# Mutating a minibinder against UPF0235 protein F4X72_07225

The target is UPF0235 protein F4X72_07225 from a Dehalococcoidia bacterium.

Target sequence: MPTATIEILVQPKASRDRVVTQGGAIKVYVTAVPEKGRANKAVVEVVVRRLGVPKGTVSIVSGERSRMKLLAIEGLSEVEVRRRLGE

Starting binder: SFYRRNYEQLMQQFLQLVAELEAAGADAEMMELVRQAAAELARVGESDSERDYRTFILFMDSLEEDLRRYRNGGPPEEEEEEEDEYEEEEEHN

Here is the predicted structure of the unmutated complex.
Amino acid sequence: MPTATIEILVQPKASRDRVVTQGGAIKVYVTAVPEKGRANKAVVEVVVRRLGVPKGTVSIVSGERSRMKLLAIEGLSEVEVRRRLGE
Amino acid sequence: SFYRRNYEQLMQQFLQLVAELEAAGADAEMMELVRQAAAELARVGESDSERDYRTFILFMDSLEEDLRRYRNGGPPEEEEEEEDEYEEEEEHN
Repeated sequence: MPTATIEILVQPKASRDRVVTQGGAIKVYVTAVPEKGRANKAVVEVVVRRLGVPKGTVSIVSGERSRMKLLAIEGLSEVEVRRRLGE
Repeated sequence: SFYRRNYEQLMQQFLQLVAELEAAGADAEMMELVRQAAAELARVGESDSERDYRTFILFMDSLEEDLRRYRNGGPPEEEEEEEDEYEEEEEHN
């Protein structure tokens, strides 16, 4: 079963949640503040919703206190993840 | 190649942005983000990768939004350049 890992840049305190892709780079905007794990939780929720995958399949594997984060997504290849995020 | 060739221009733009953040009163948390962006810029200088280049450009955009917050008291809404924008008025895509 494939597991994708992707690097994202997070913008907290945004006006709305969204995902932007550019040339393989991925930026995720969340309205949550970057405190007490709130932004991290919001990032996972945005990515889960955008990919159409079960909530438990997306996790942050590094960068919990950084705007640059590495996510793991179970059940999709990296190519498929990038395809869905760029739609 | 092309992405590495633009490294000197990126460095100058980044240093100017850092100076503006400091003049605007950037706190220790913001300066840590600057350090993270500097590490990403170093990756651009070491690789000839479109992904690393574009990731750094997005990081600079993020820091420019922070600078506007220091100067104007709020982030800009959905006014990124056309290549970085997804349209949101119609269900956010």

None of these binders has been made or assayed, and all structures and binding effects are computed predictions.

## The helix 2 and helix 3 contacts

The first mutant is Leu33→Glu, and computed binding goes down. In the starting binder, Leu33 on helix 2 rests against target Arg67. Glutamate could in principle pair with that arginine, but the mutant has no reliable modelled pose, so a preference for nonpolar contact here is only an inference. The starting binder remains the current lead.

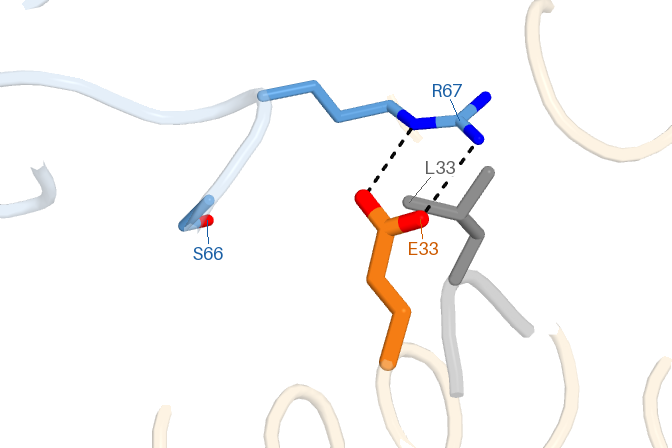
Leu33→Glu beside target Ser66 and Arg67, with the old side chain gray, the new one orange and target residues blue. Each close-up shows one of several predicted models, with close polar atoms joined by dashes; the discussion ignores those that don't recur across predictions.

For Arg51→Glu/Glu65→Met, the predicted effect is negative. Binder Arg51, on helix 3, lies against target Gly24 and forms a salt bridge with target Glu78, although target Arg82 is also close. Binder Glu65 only grazes target Gln11, Lys27 and Tyr29. Reversing the charge at 51 may turn the salt bridge into a repulsion, but the mutant cannot be placed with confidence and the two mutations cannot be separated. Both are dropped.

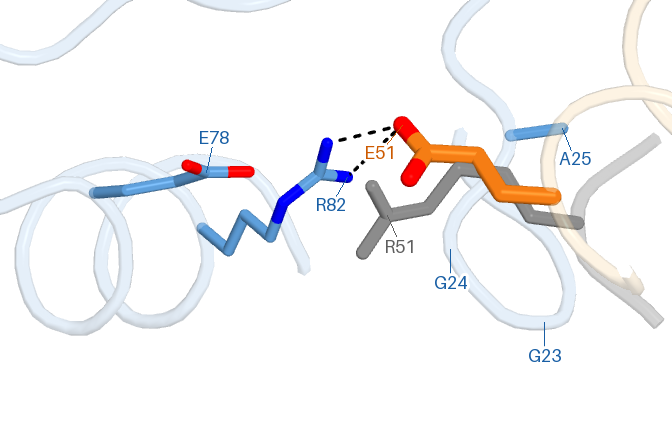
Arg51→Glu with target Gly23, Gly24, Ala25, Glu78 and Arg82.

With Arg4→Ala/Arg54→Tyr, computed binding goes up sharply, and this mutant becomes the current lead. Binder position 4 is in a loop and makes no lasting target contact as either residue. On helix 3, Tyr54 lies against target Gln22 as the arginine did, and the pose shifts. An aromatic ring may give the glutamine a broader, more rigid surface, but the contacts do not explain so large a gain, and neither mutation is tested alone.

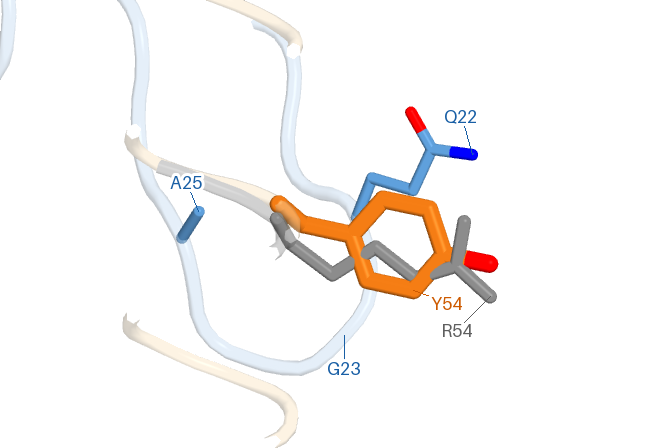
Arg54→Tyr with target Gln22, Gly23 and Ala25.

## The binder's tail and the two contact helices

Asn93→Thr leaves computed binding about level. The binder's terminal residue goes from no stable contact to a faint brush with target Arg38, apparently too little to matter. The mutation is not kept.

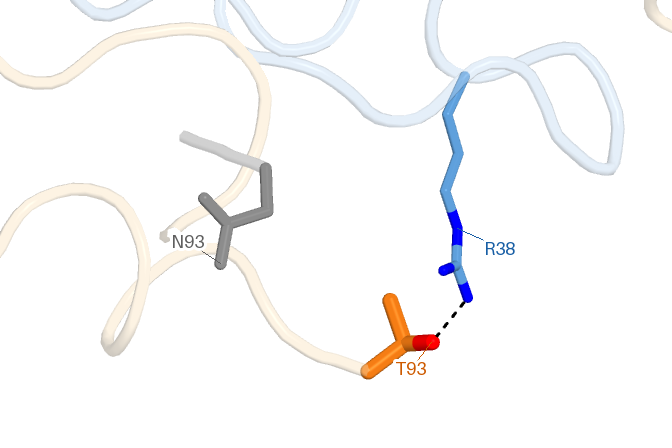
Asn93→Thr near target Arg38, with the old binder superimposed on the new pose.

Thr55→Val is predicted to be harmless, with no clear benefit. On helix 3, Thr55 touches target Met68. Valine, similar in shape but with a methyl in place of the hydroxyl, keeps that contact and adds target Ala25. The site seems to accept either small branched residue, and threonine stays.

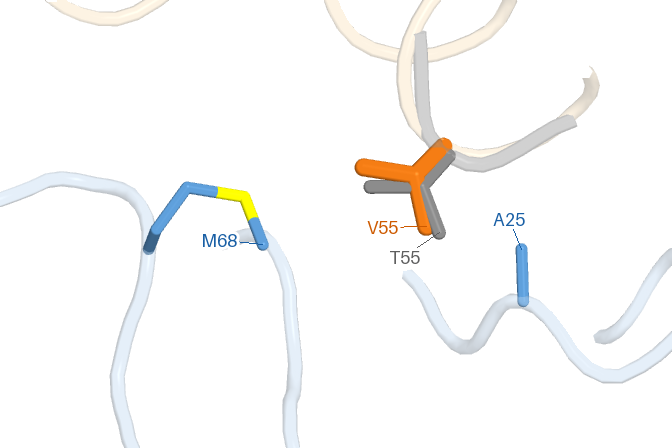
Thr55→Val with target Ala25 and Met68.

The double mutant Arg51→Asp/His92→Asp has a strongly negative predicted effect. No dependable pose emerges. Binder His92 has no steady target contact to lose, whereas Arg51 meets target Gly24 and Glu78. Both mutants with an acid at 51 fare poorly, which suggests that a negative charge is unwelcome beside target Glu78, though each carries a second mutation. The current lead is unchanged.

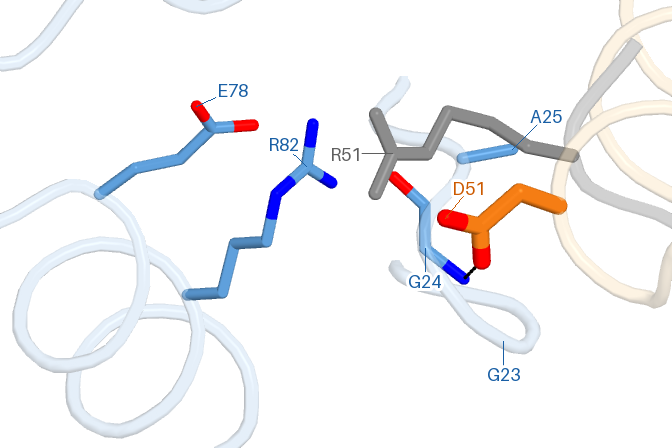
Arg51→Asp with target Gly23, Gly24, Ala25, Glu78 and Arg82.

Leu33→Gly is expected to hurt. Side-chain packing on target Arg67 gives way to a hydrogen bond between the two backbones, and the binder repositions. Binder Ala37 now reaches target Ser66 and Arg67, while binder Gln36 trades its hydrogen bond to Ser66 for contact with target Arg65. The salt bridge from binder Arg43 to target Glu7 disappears, as does binder Glu40's unfavorable approach to the same acid. The new contacts apparently do not repay the losses, so leucine stays.

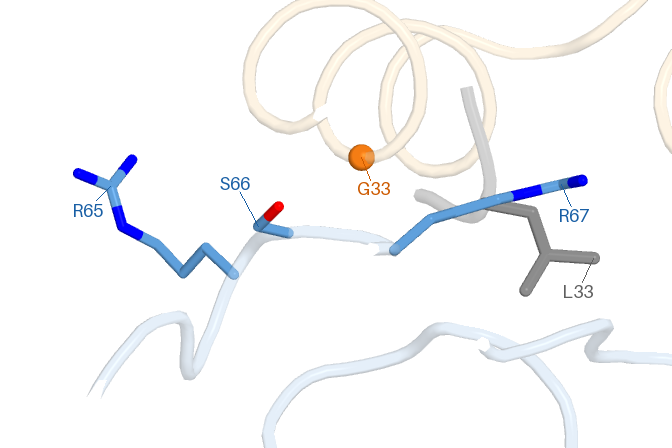
Leu33→Gly with target Arg65, Ser66 and Arg67, the old binder overlaid on the new pose.

## Helix 3 along the target's strands

Computed binding hardly moves with Glu65→Ser. Either side chain only skims target Gln11, so the charge at this edge position seems to matter little. The current lead keeps Glu65.

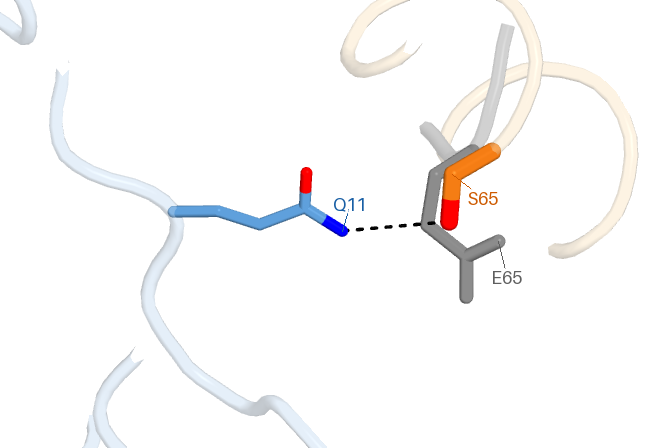
Glu65→Ser beside target Gln11.

Leu58→Phe is expected to help, and it joins the current lead. Leucine contacts target Ala25 and Lys27. Phenylalanine keeps both and extends to target Val20, Thr21 and Ile26, probably covering strand surface that the smaller side chain leaves exposed. The pose adjusts: a backbone hydrogen bond between position 58 and Lys27 goes, and binder Ser62 bonds to that lysine instead. On helix 2, Gln36 stops packing against target Ser66, and Glu40 moves off target Glu7 and Met68.

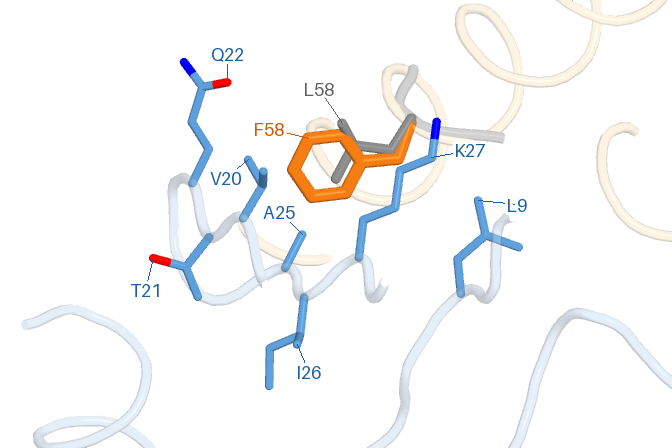
Leu58→Phe with target Leu9, Val20, Thr21, Gln22, Ala25, Ile26 and Lys27.

Asp61→Ala is predicted to be harmful and is set aside. Both residues make only marginal contact with target Lys27. In the shifted pose, binder Ser62 moves its hydrogen bond from Lys27 to target Arg67, and binder Thr55 meets target Met68. The aspartate may offer the lysine a longer-range attraction, but its direct contacts do not explain the decline.

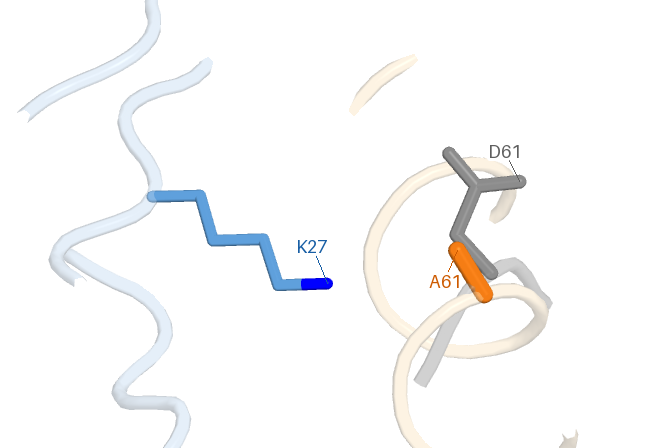
Asp61→Ala beside target Lys27.

The predicted effect of Glu65→Asn is neutral. Asparagine sits more closely against target Gln11, and the pose moves so that binder Gln36 touches target Ser66 while binder Glu40 and Thr55 touch target Met68. Binder Ser62 loses its hydrogen bonds to target Gln11 and Lys27. Gains and losses may cancel, and the mutation is not carried forward.

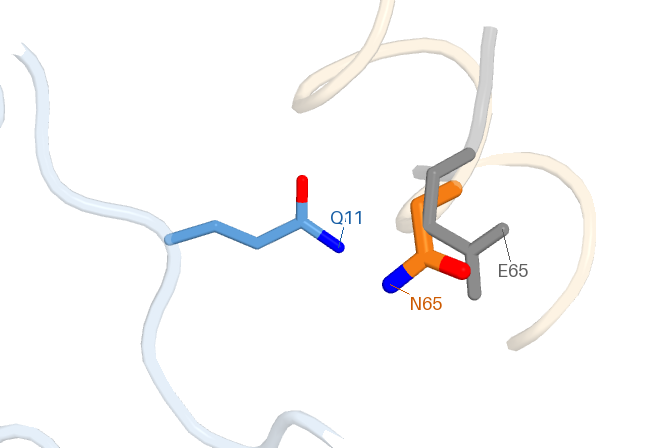
Glu65→Asn beside target Gln11.

## Helix 4 and the patch around target Met68

Asp84→Trp makes no real difference to computed binding. Neither residue at this helix 4 position holds a contact with the target. The pose nevertheless shifts: binder Gln36, Glu40 and Arg51 gain contacts with target Ser66, Met68 and Glu78, respectively, and binder Ser62 again loses its bonds to target Gln11 and Lys27. Those bonds therefore look replaceable. Asp84 is retained.

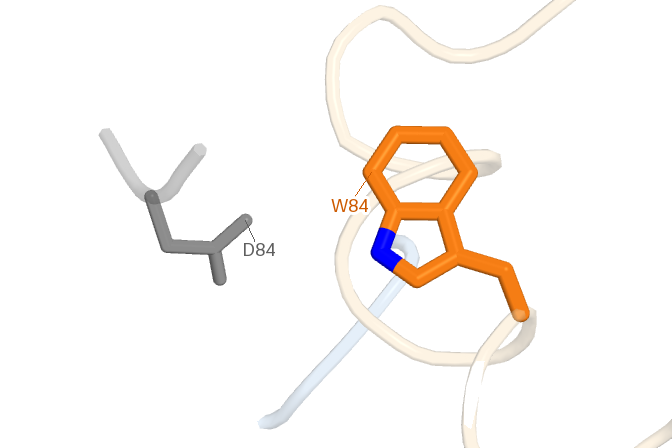
Asp84→Trp with the old binder overlaid on the new pose and no target residue near enough to draw.

With Phe59→Met, the predicted effect is positive, making this mutant the current lead. On helix 3, phenylalanine touches target Leu9 and Met68, whereas methionine touches only Met68. As the binder resettles, its Gln36 reaches target Met68, its Arg51 regains the salt bridge with target Glu78, and its Tyr54 extends to target Gly23. A flexible side chain may let both helices seat better than the rigid ring allows, even though it makes less contact itself.

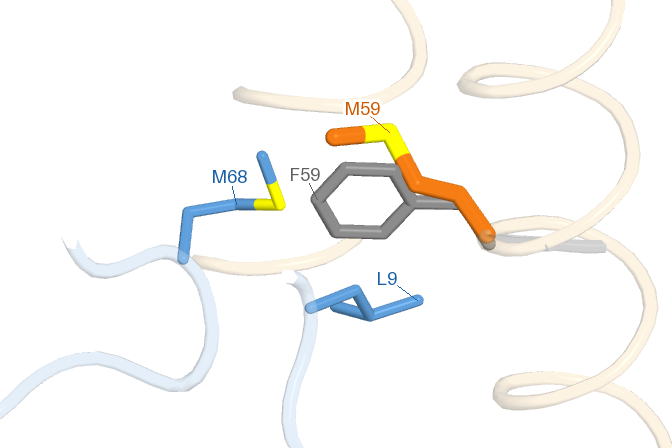
Phe59→Met with target Leu9 and Met68.

Phe58→Leu sends computed binding down. Leucine still reaches target Ala25 and Lys27 but gives up Val20, Thr21 and Ile26. With no contact changes elsewhere, this reversion supports the idea that the ring's wider coverage is itself useful, also alongside binder Met59. Phe58 stays.

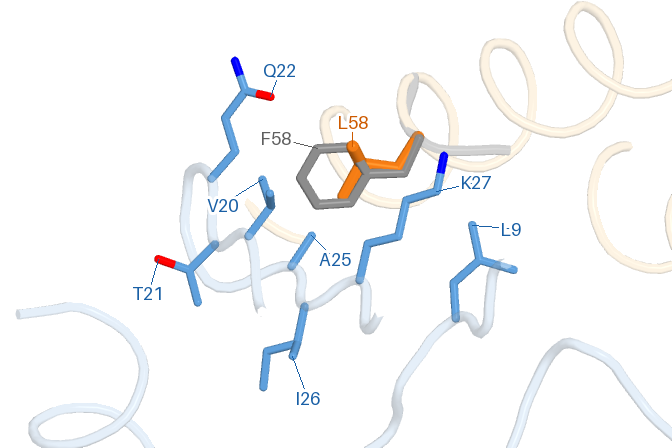
Phe58→Leu with target Leu9, Val20, Thr21, Gln22, Ala25, Ile26 and Lys27.

## Helix 2 beside target Arg67

Glu29→Ser is expected neither to help nor to hurt. Both residues sit at the limit of contact with target Arg67. The glutamate forms no salt bridge despite its complementary charge, so there is presumably little to lose. The current lead stays as it is.

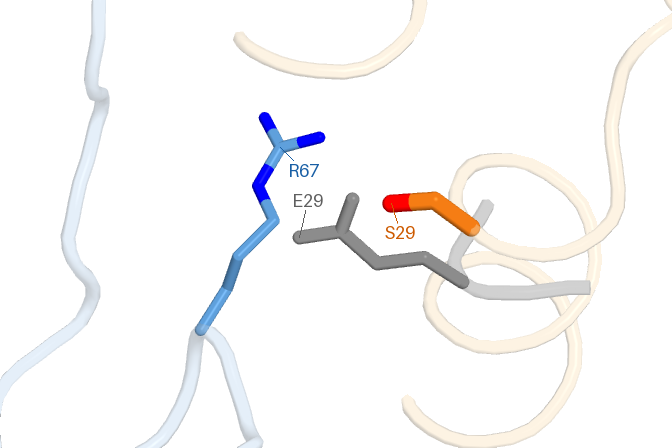
Glu29→Ser beside target Arg67.

Leu33→Ala is predicted to be very harmful and is discarded. Alanine no longer holds a contact with target Arg67, and the contacts of binder Gln36 with target Met68 and binder Tyr54 with target Gly23 also vanish. Leucine's nonpolar bulk, which can lie along an arginine's carbon chain, may steady the wider interface. Glycine's smaller penalty could reflect its substitute backbone contacts, although it is judged against an earlier lead.

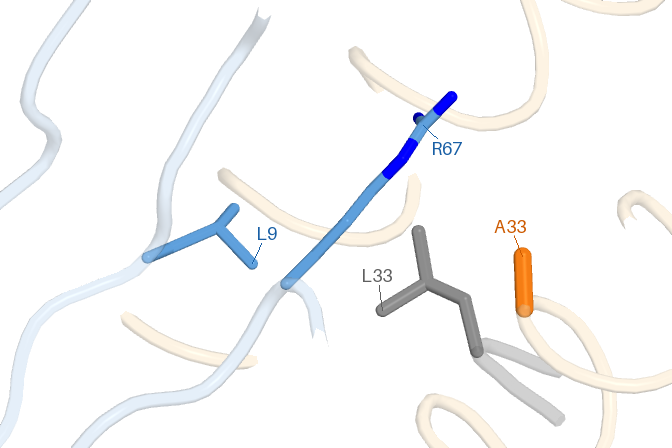
Leu33→Ala with target Leu9 and Arg67.

## The whole interface

The best design carries Arg4→Ala/Arg54→Tyr/Leu58→Phe/Phe59→Met. Its computed binding is far better than the starting binder's, and its interface is modelled with confidence.

Final binder: SFYARNYEQLMQQFLQLVAELEAAGADAEMMELVRQAAAELARVGESDSERDYYTFIFMMDSLEEDLRRYRNGGPPEEEEEEEDEYEEEEEHN

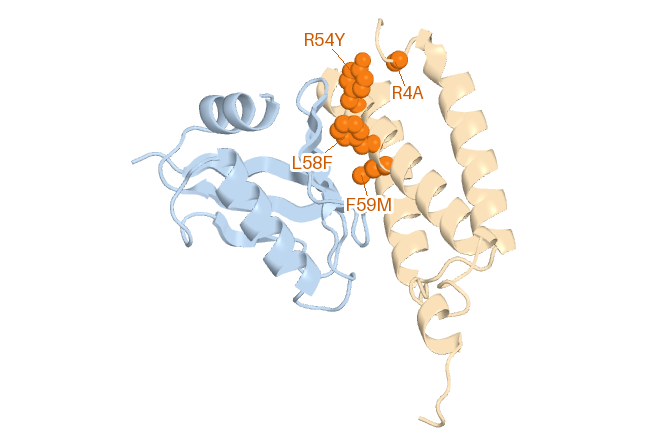
The final complex, with the target pale blue, the binder pale orange and side chains that differ from the start as orange spheres.

The predictions favor a binder that lays helix 3 across the target's strands, with support from helix 2. Single mutations give the clearest preferences: an aromatic ring at binder position 58 over target Val20, Thr21 and Ala25 through Lys27, flexible methionine at 59 against target Met68, and leucine at 33 against target Arg67. Tyrosine at 54, by target Gln22 and Gly23, and arginine at 51, by target Glu78, also appear favored, but that evidence comes from double mutants.

Polar contacts complete the modelled interface. Binder Gln36 bonds to target Ser66, binder Ser62 to target Gln11 and Lys27, and binder Arg69 to the backbone of target Pro12 and Lys13, while binder Asp66 pairs with target Arg67. These positions are never mutated, so their individual value is unknown.

The predictions argue against shrinking or acidifying binder Leu33, returning to leucine at 58, replacing Asp61 with alanine and, probably, placing an acid at 51. The single mutations tried at 29, 55, 65, 84 and 93 are tolerated but bring no predicted gain.